Side-chain changes in a minibinder against a TNase-like protein

The surface this binder covers is mostly loop, with an exposed phenylalanine and tyrosine side by side, a stretch rich in basic residues, a proline on a short helix and an arginine-bearing strand. It belongs to a TNase-like domain-containing protein from Alphaproteobacteria, and the binder is a helical miniprotein of 92 residues. All structures and effects on binding described here are computed, not measured.

Target sequence: MFSSLILLAAASQCVAYVHDGDTLKRCDGQRLRLALIDAPEVAGSPSCQPRKRTTHWCDNAKGQAAKAALQRFMASGPVTIKYIGQQDFYGRPLVKVIVDGKDAGDYLIARGLARRWAR

Starting binder: HVERAVEEAGDDPERLLRVLERYLENGGDRDGDLAFRIWERTVRAARQRYAELQEEARAGDDPEIERRILEVETVLAILEDDYPEYEERFNQ

Computed backbone of the complex, before any changes:
Amino acid sequence: MFSSLILLAAASQCVAYVHDGDTLKRCDGQRLRLALIDAPEVAGSPSCQPRKRTTHWCDNAKGQAAKAALQRFMASGPVTIKYIGQQDFYGRPLVKVIVDGKDAGDYLIARGLARRWAR
Amino acid sequence: HVERAVEEAGDDPERLLRVLERYLENGGDRDGDLAFRIWERTVRAARQRYAELQEEARAGDDPEIERRILEVETVLAILEDDYPEYEERFNQ
Repeated sequence: MFSSLILLAAASQCVAYVHDGDTLKRCDGQRLRLALIDAPEVAGSPSCQPRKRTTHWCDNAKGQAAKAALQRFMASGPVTIKYIGQQDFYGRPLVKVIVDGKDAGDYLIARGLARRWAR
Repeated sequence: HVERAVEEAGDDPERLLRVLERYLENGGDRDGDLAFRIWERTVRAARQRYAELQEEARAGDDPEIERRILEVETVLAILEDDYPEYEERFNQ
């Protein structure tokens, strides 16, 4: 039982696509959301339409940079995906992404390509 | 009137969102239970459609699948961004 749960977590190490600086897609197509950070949205993002109550960070240049940085980070070594047991509003699982003991969120924040999202 | 529009929209997130928007534009009570129930139904329909499209993308070869996914993501973005008081109520 416990060993089976660990094996499922290890199987999630296969990431097929980095959609942007805080969203990625597993090889089986499941979209995942990086927990506790917010990355700038790229041009044309649904979240960047003018809205009176939106707090989204809309910056295409930084959004493309954050996407590229996350791609490079995840290519730098074996990827571990840690599920925190929660979902976002869309129903995407919230995750931490770890490479060589380093957290992707911390990596992006250190480079000014994401910000801490305290909720 | 609005209840019929909700029934006719079924589980189509885009149509349900339009029903909510029209209801409020035509003087519907934004603080009332009906507006919230339409919003909630739209969220459930959109999340369900989103999950189904992701599964379909894994299994199929629909060249329009990413466009359909983007359309549902747009509905969810609007529901989250334009109605934060409903999300707060929903999470209680």

The binder docks mainly through helices 3 and 4, which surround the target's Phe89 and Tyr90 and also meet its Arg31. The end of helix 4 and the start of helix 5 face the target's basic loop, around Arg51 to Arg53. Each variant below is made from the best design so far, called the parent, and compared with it.

Tyr50→Trp, in helix 3, is predicted to impair binding severely. The tyrosine lies against target Arg31, Tyr90 and Arg92, and with tryptophan the binder cannot be placed reliably. The larger ring may not fit between those side chains.

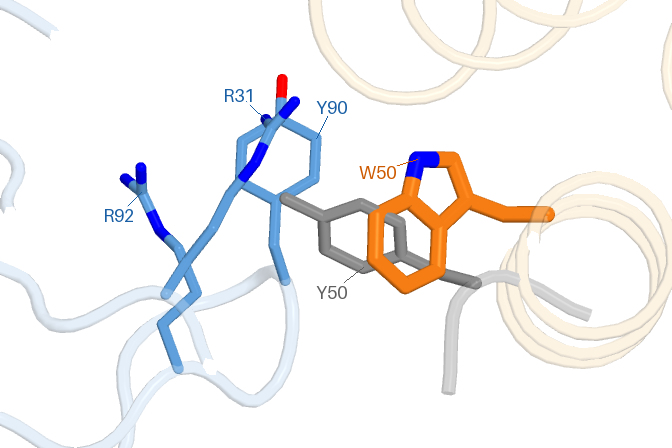
Tyr50→Trp, with the old side chain in gray, the new one in orange and target Arg31, Tyr90 and Arg92 in blue. Here and below, any dashes link polar atoms that lie close in one sampled model; only those that persist from model to model count as bonds in the text.

Gln54→Ser + Leu79→Met is predicted to be harmful. In the parent, Gln54 on helix 3 rests against target Arg31 and hydrogen bonds to its backbone, while Leu79 on helix 4 touches target Phe89. The variant has no dependable docked structure. Serine may be too short to reach the backbone, but either mutation could be responsible.

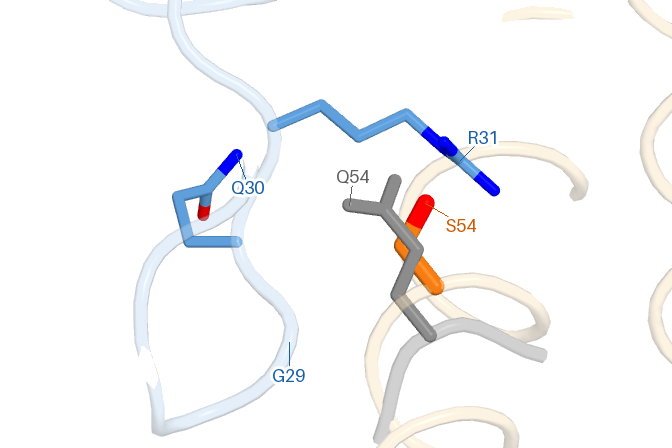
Gln54→Ser beside target Gly29, Gln30 and Arg31.

Gln54→Glu + Ala77→Asp is predicted to diminish binding, and its placement is also uncertain. Glutamate keeps glutamine's shape but lacks its hydrogen bond donor. Ala77, on helix 4, sits against target Pro46, and its backbone hydrogen bonds to target Tyr90, so aspartate would plausibly bury a charge in a tight spot. The two effects cannot be separated.

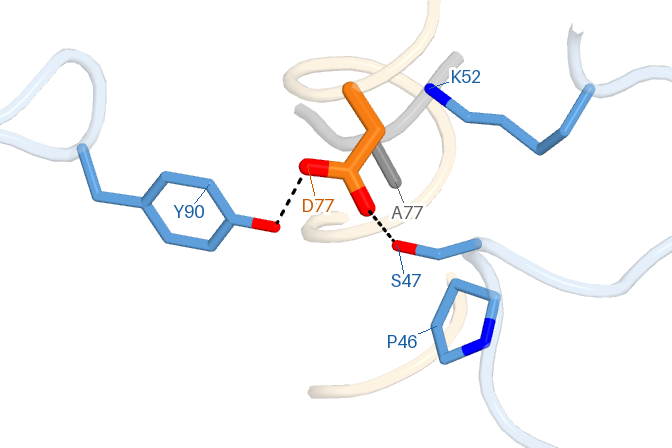
Ala77→Asp with target Pro46, Ser47, Lys52 and Tyr90.

Asp82→Glu, at the end of helix 4, is predicted to improve binding. Aspartate contacts only target Arg51, whereas glutamate reaches Lys52 as well, and binder Arg47 gains contact with target Phe89. The extra methylene probably carries the negative charge further along the basic loop. This variant becomes the parent.

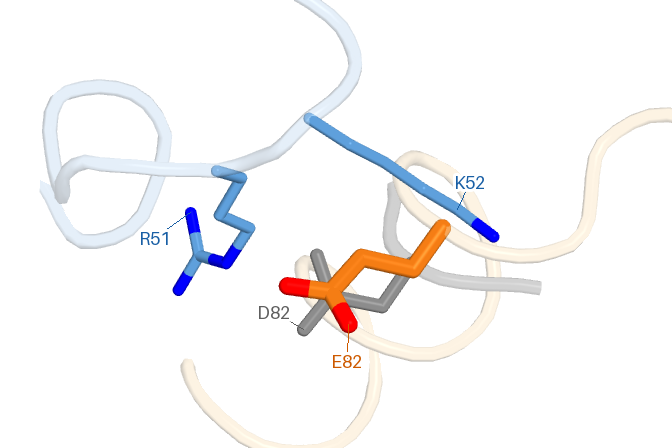
Asp82→Glu next to target Arg51 and Lys52.

Gln54→Arg is predicted to be very harmful. It removes the amide that bonds to the backbone of target Arg31, and no convincing complex emerges. A long, positive side chain seems a poor substitute so close to a target arginine.

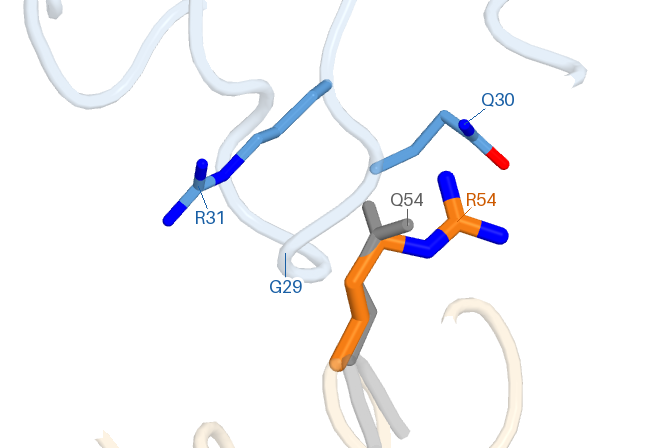
Gln54→Arg facing target Gly29, Gln30 and Arg31.

Arg47→Phe + Gln54→Thr is predicted to diminish binding sharply. Arg47, on helix 3, lies across target Phe89 and Tyr90 and hydrogen bonds to the Phe89 backbone. Phenylalanine's ring cannot make that bond, and threonine may fall short of the target Arg31 backbone. Both explanations are guesses, since the variant's docking is unresolved.

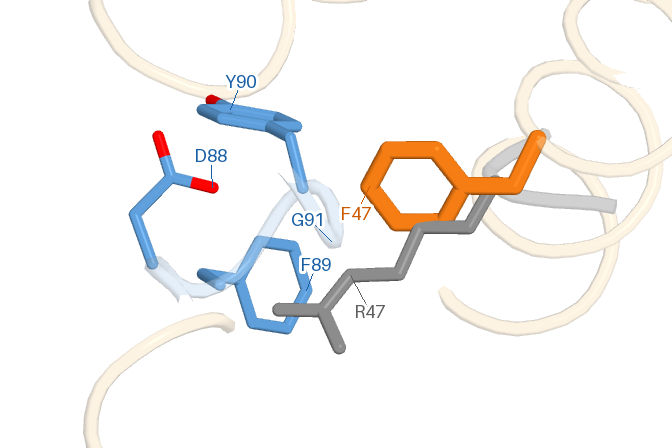
Arg47→Phe alongside target Asp88, Phe89, Tyr90 and Gly91.

In helix 4, Leu76→Met + Ala77→Tyr is predicted to impair binding greatly. The parent's Leu76 touches target Phe89 and Tyr90, and its Ala77 meets target Pro46. There is no trustworthy model of the new contacts. A tyrosine in alanine's space could hold the helix off the target, although the methionine may contribute too.

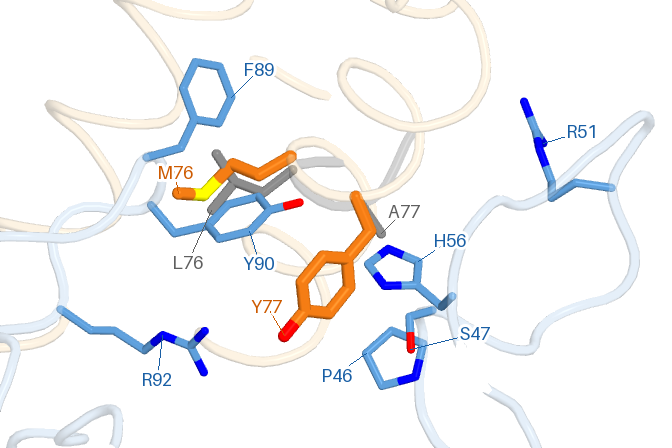
Leu76→Met + Ala77→Tyr among target residues including Pro46, Phe89 and Tyr90.

Ile78→Thr + Glu87→Val is predicted to be helpful. On helix 4, Ile78 simply leans on target Arg51, while threonine hydrogen bonds to it. On helix 5, valine keeps the contact that Glu87 makes with target Phe89. A hydroxyl beside an arginine and a hydrocarbon beside an aromatic ring both look like better matches, but neither is tested alone. Both pass into the parent.

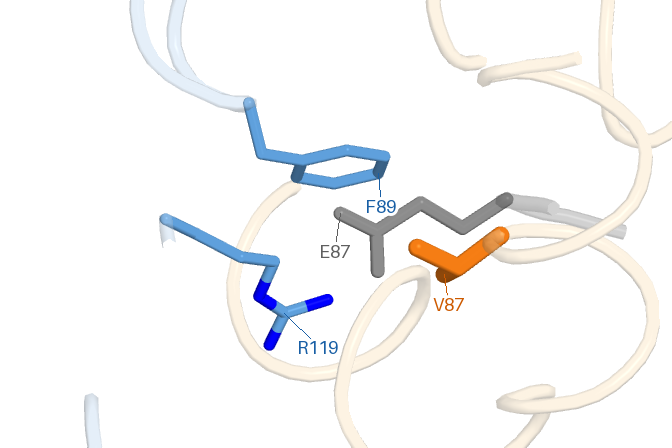
Glu87→Val with target Phe89 and Arg119.

Glu73→Lys, in helix 4, is predicted to be highly harmful. Lysine still touches target Pro46 and Tyr90, but the salt bridge to target Arg31 disappears. Binder Gln54 also loses its hydrogen bonds to target Gln30 and Arg31, and binder Tyr50 leaves target Arg92. The damage therefore appears to spread to helix 3.

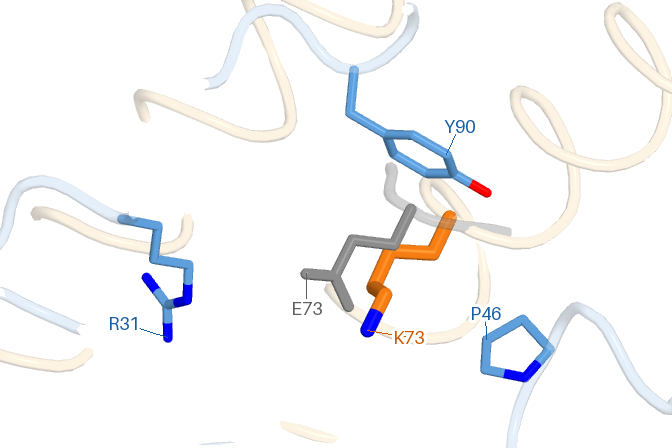
Glu73→Lys near target Arg31, Pro46 and Tyr90.

Leu79→Tyr is predicted to impair binding. Leucine rests on target Phe89, whereas tyrosine finds no lasting partner on the target. Binder Arg47 and Asp81 gain hydrogen bonds to target Gln87 and Thr55, respectively, while binder Gln54 loses its bond to target Gln30. The bigger, more polar ring apparently cannot take over leucine's packing.

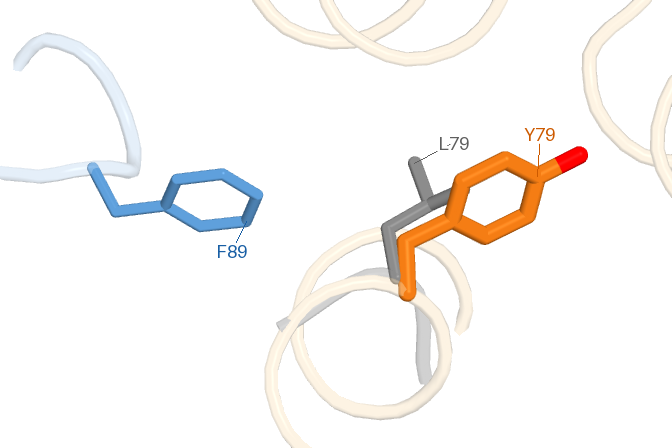
Leu79→Tyr beside target Phe89.

Trp39→Phe + Glu80→Arg is predicted to boost binding. Either ring at position 39, in helix 3, contacts target Phe89. On helix 4, Glu80 touches only Phe89, but arginine lies against both Phe89 and Tyr90 and hydrogen bonds to target Ser47, His56 and Tyr90. Binder Asp81 adds a backbone hydrogen bond to target Thr54, while binder Glu73 slips off target Pro46. The contacts point to arginine, whose long stem and polar tip link separate parts of the site, though its effect is not isolated. Both mutations are kept.

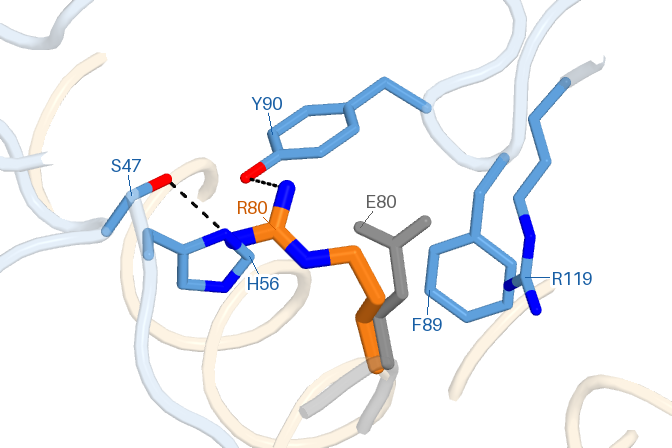
Glu80→Arg with target Ser47, His56, Phe89, Tyr90 and Arg119.

Glu73→Asp is predicted to diminish binding greatly. Aspartate touches target Pro46 and hydrogen bonds to target Tyr90, but makes no salt bridge to target Arg31. That arginine also loses its salt bridge with binder Glu66 and its backbone bond with binder Gln54, and binder Arg47 stops packing against target Phe89. Negative charge alone is evidently not enough, and reach may matter.

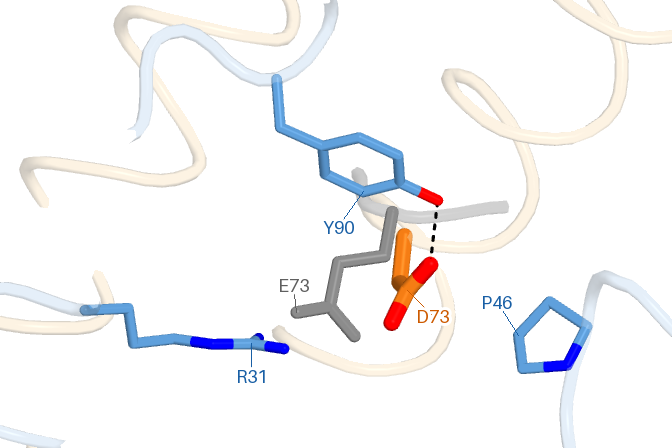
Glu73→Asp amid target Arg31, Pro46 and Tyr90.

Thr74→Val + Arg80→Gln, both in helix 4, is predicted to be harmful. Thr74 only grazes the target, and valine settles onto target Pro46. Glutamine keeps contact with target Phe89 but gives up the hydrogen bonds to Ser47, His56 and Tyr90, and binder Asp81 loses a backbone bond to target Thr54. Losing that network probably outweighs the added packing.

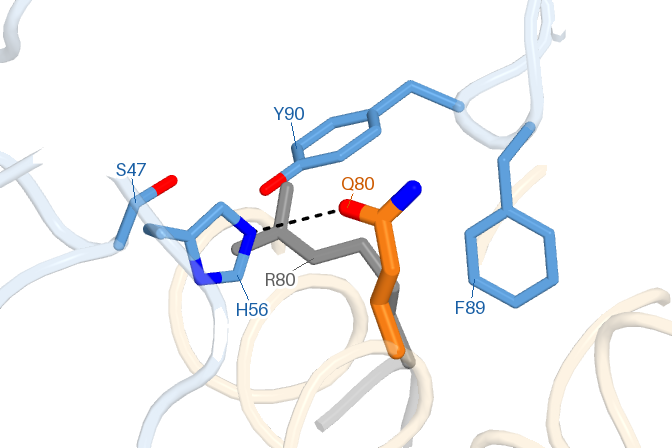
Arg80→Gln facing target Ser47, His56, Phe89 and Tyr90.

In the loop after helix 3, Arg58→Gly is predicted to improve binding. Arginine rests on target Asp28, whereas glycine uses its backbone to hydrogen bond to target Lys25. Neighbouring binder Ala59 now sits against target Cys27 and forms a backbone-to-backbone hydrogen bond with it. Glycine's flexibility may let the loop lie closer to the target. The mutation joins the parent.

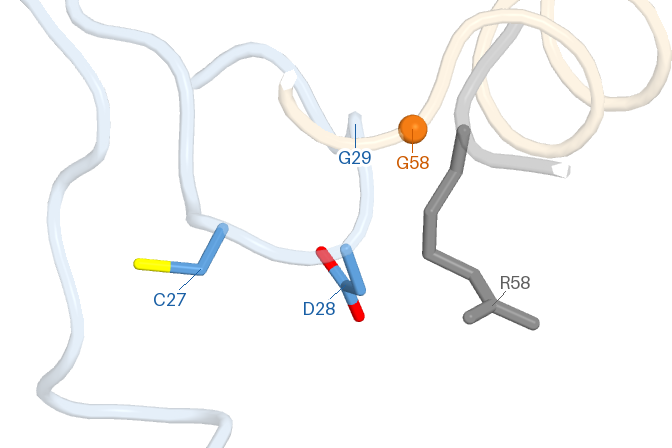
Arg58→Gly next to target Cys27, Asp28 and Gly29.

Arg80→Tyr + Asp81→Gln is predicted to be harmless but no improvement, so the parent stays. Tyrosine retains only the contact with target Phe89. Asp81 has a salt bridge to target Arg51 and hydrogen bonds to target Thr54 and His56, while glutamine hydrogen bonds to Arg51 and the target Ser47 backbone. Binder Glu73 and Leu76 regain contact with target Pro46 and Phe89, respectively. These gains may offset the losses, though the contacts alone would not suggest a tie.

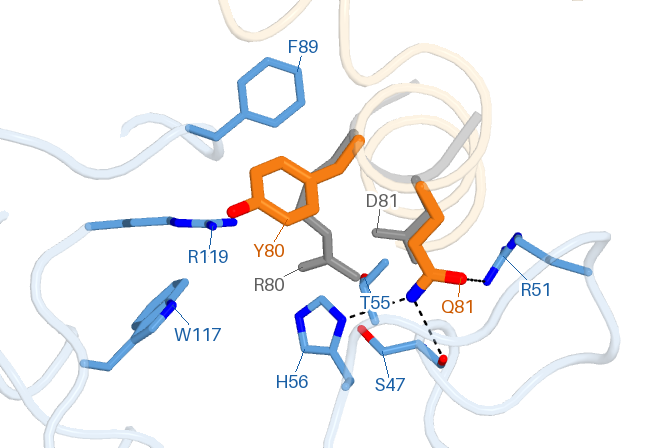
Arg80→Tyr + Asp81→Gln among target residues including Ser47, Arg51, His56 and Phe89.

Glu73→Arg is predicted to leave binding about the same, and is not kept. The salt bridge to target Arg31 gives way to a close approach of like charges. Arginine touches target Pro46 and Tyr90, and binder Tyr50 gains contact with Arg31. Charge cannot explain why arginine is tolerated when lysine and aspartate are not. One possible clue is that binder Gln54 keeps its bond to the Arg31 backbone here and loses it in both of those variants.

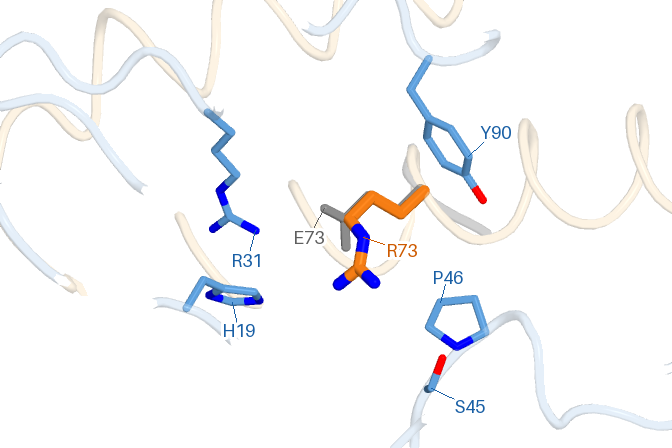
Glu73→Arg with target His19, Arg31, Ser45, Pro46 and Tyr90.

Arg30→His, in a binder loop, is predicted to be neutral. Arg30 sits near the like-charged target Arg53, and histidine makes no persistent contact. Any repulsion there seems to cost little, and the parent keeps its arginine.

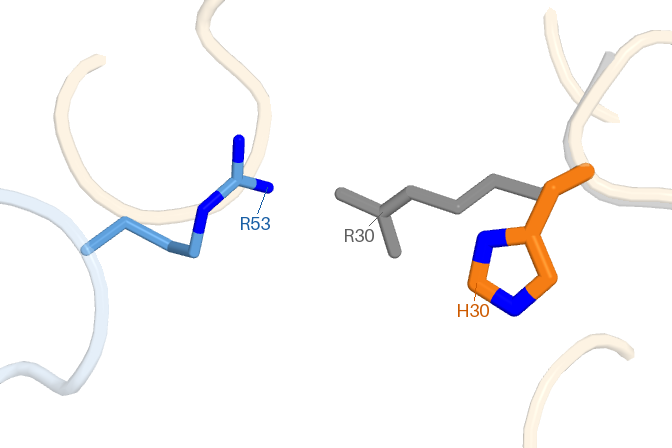
Arg30→His and target Arg53.

Gln54→Arg, repeated on the current parent, is predicted to impair binding severely. Arginine still lies against target Arg31, but the hydrogen bonds to that residue's backbone and to target Gln30 are gone. Binder Arg80 also stops packing against target Tyr90. The gains elsewhere apparently do not make this glutamine dispensable.

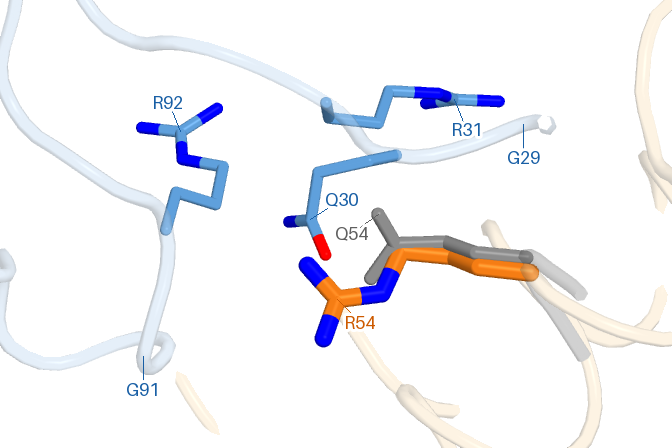
Gln54→Arg beside target Gly29, Gln30, Arg31, Gly91 and Arg92.

The best design overall carries Trp39→Phe + Arg58→Gly + Ile78→Thr + Glu80→Arg + Asp82→Glu + Glu87→Val, a combination predicted to improve binding greatly over the start.

Its sequence: HVERAVEEAGDDPERLLRVLERYLENGGDRDGDLAFRIFERTVRAARQRYAELQEEAGAGDDPEIERRILEVETVLATLRDEYPEYVERFNQ

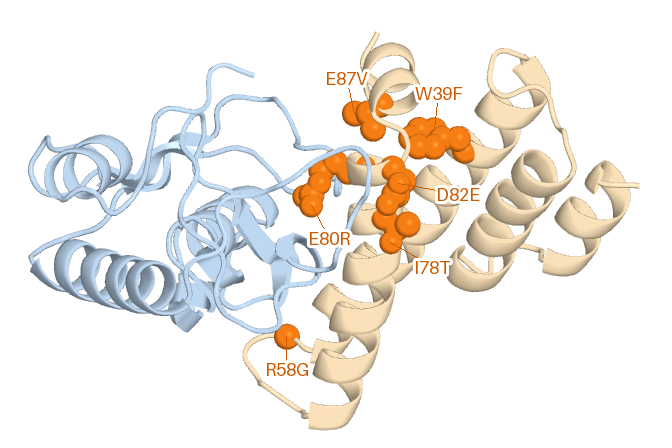
The whole final complex, with the target in pale blue, the binder in pale orange and side chains that differ from the start as orange spheres.

For this target, the predictions favor a snug, largely nonpolar cradle around its Phe89 and Tyr90, built from binder Phe39, Val43, Tyr50, Leu76, Leu79 and Val87. Binder Arg47 and Arg80 add both packing and hydrogen bonds, although tyrosine at 80 does about as well when paired with glutamine at 81. Facing the target's basic loop, they favor polar and acidic side chains, as in binder Thr78, Asp81 and Glu82. Around target Arg31, they favor glutamine at binder position 54 and glutamate at 73, where arginine is also tolerated. Glycine at binder position 58 goes with backbone contacts to target Lys25 and Cys27.

The binder changes that the predictions argue against are tryptophan at 50, arginine at 54, lysine or aspartate at 73, and tyrosine at 79. On the weaker evidence of paired mutations, they also favor keeping Arg47, leaving position 77 small and uncharged, and avoiding shorter or acidic replacements for Gln54.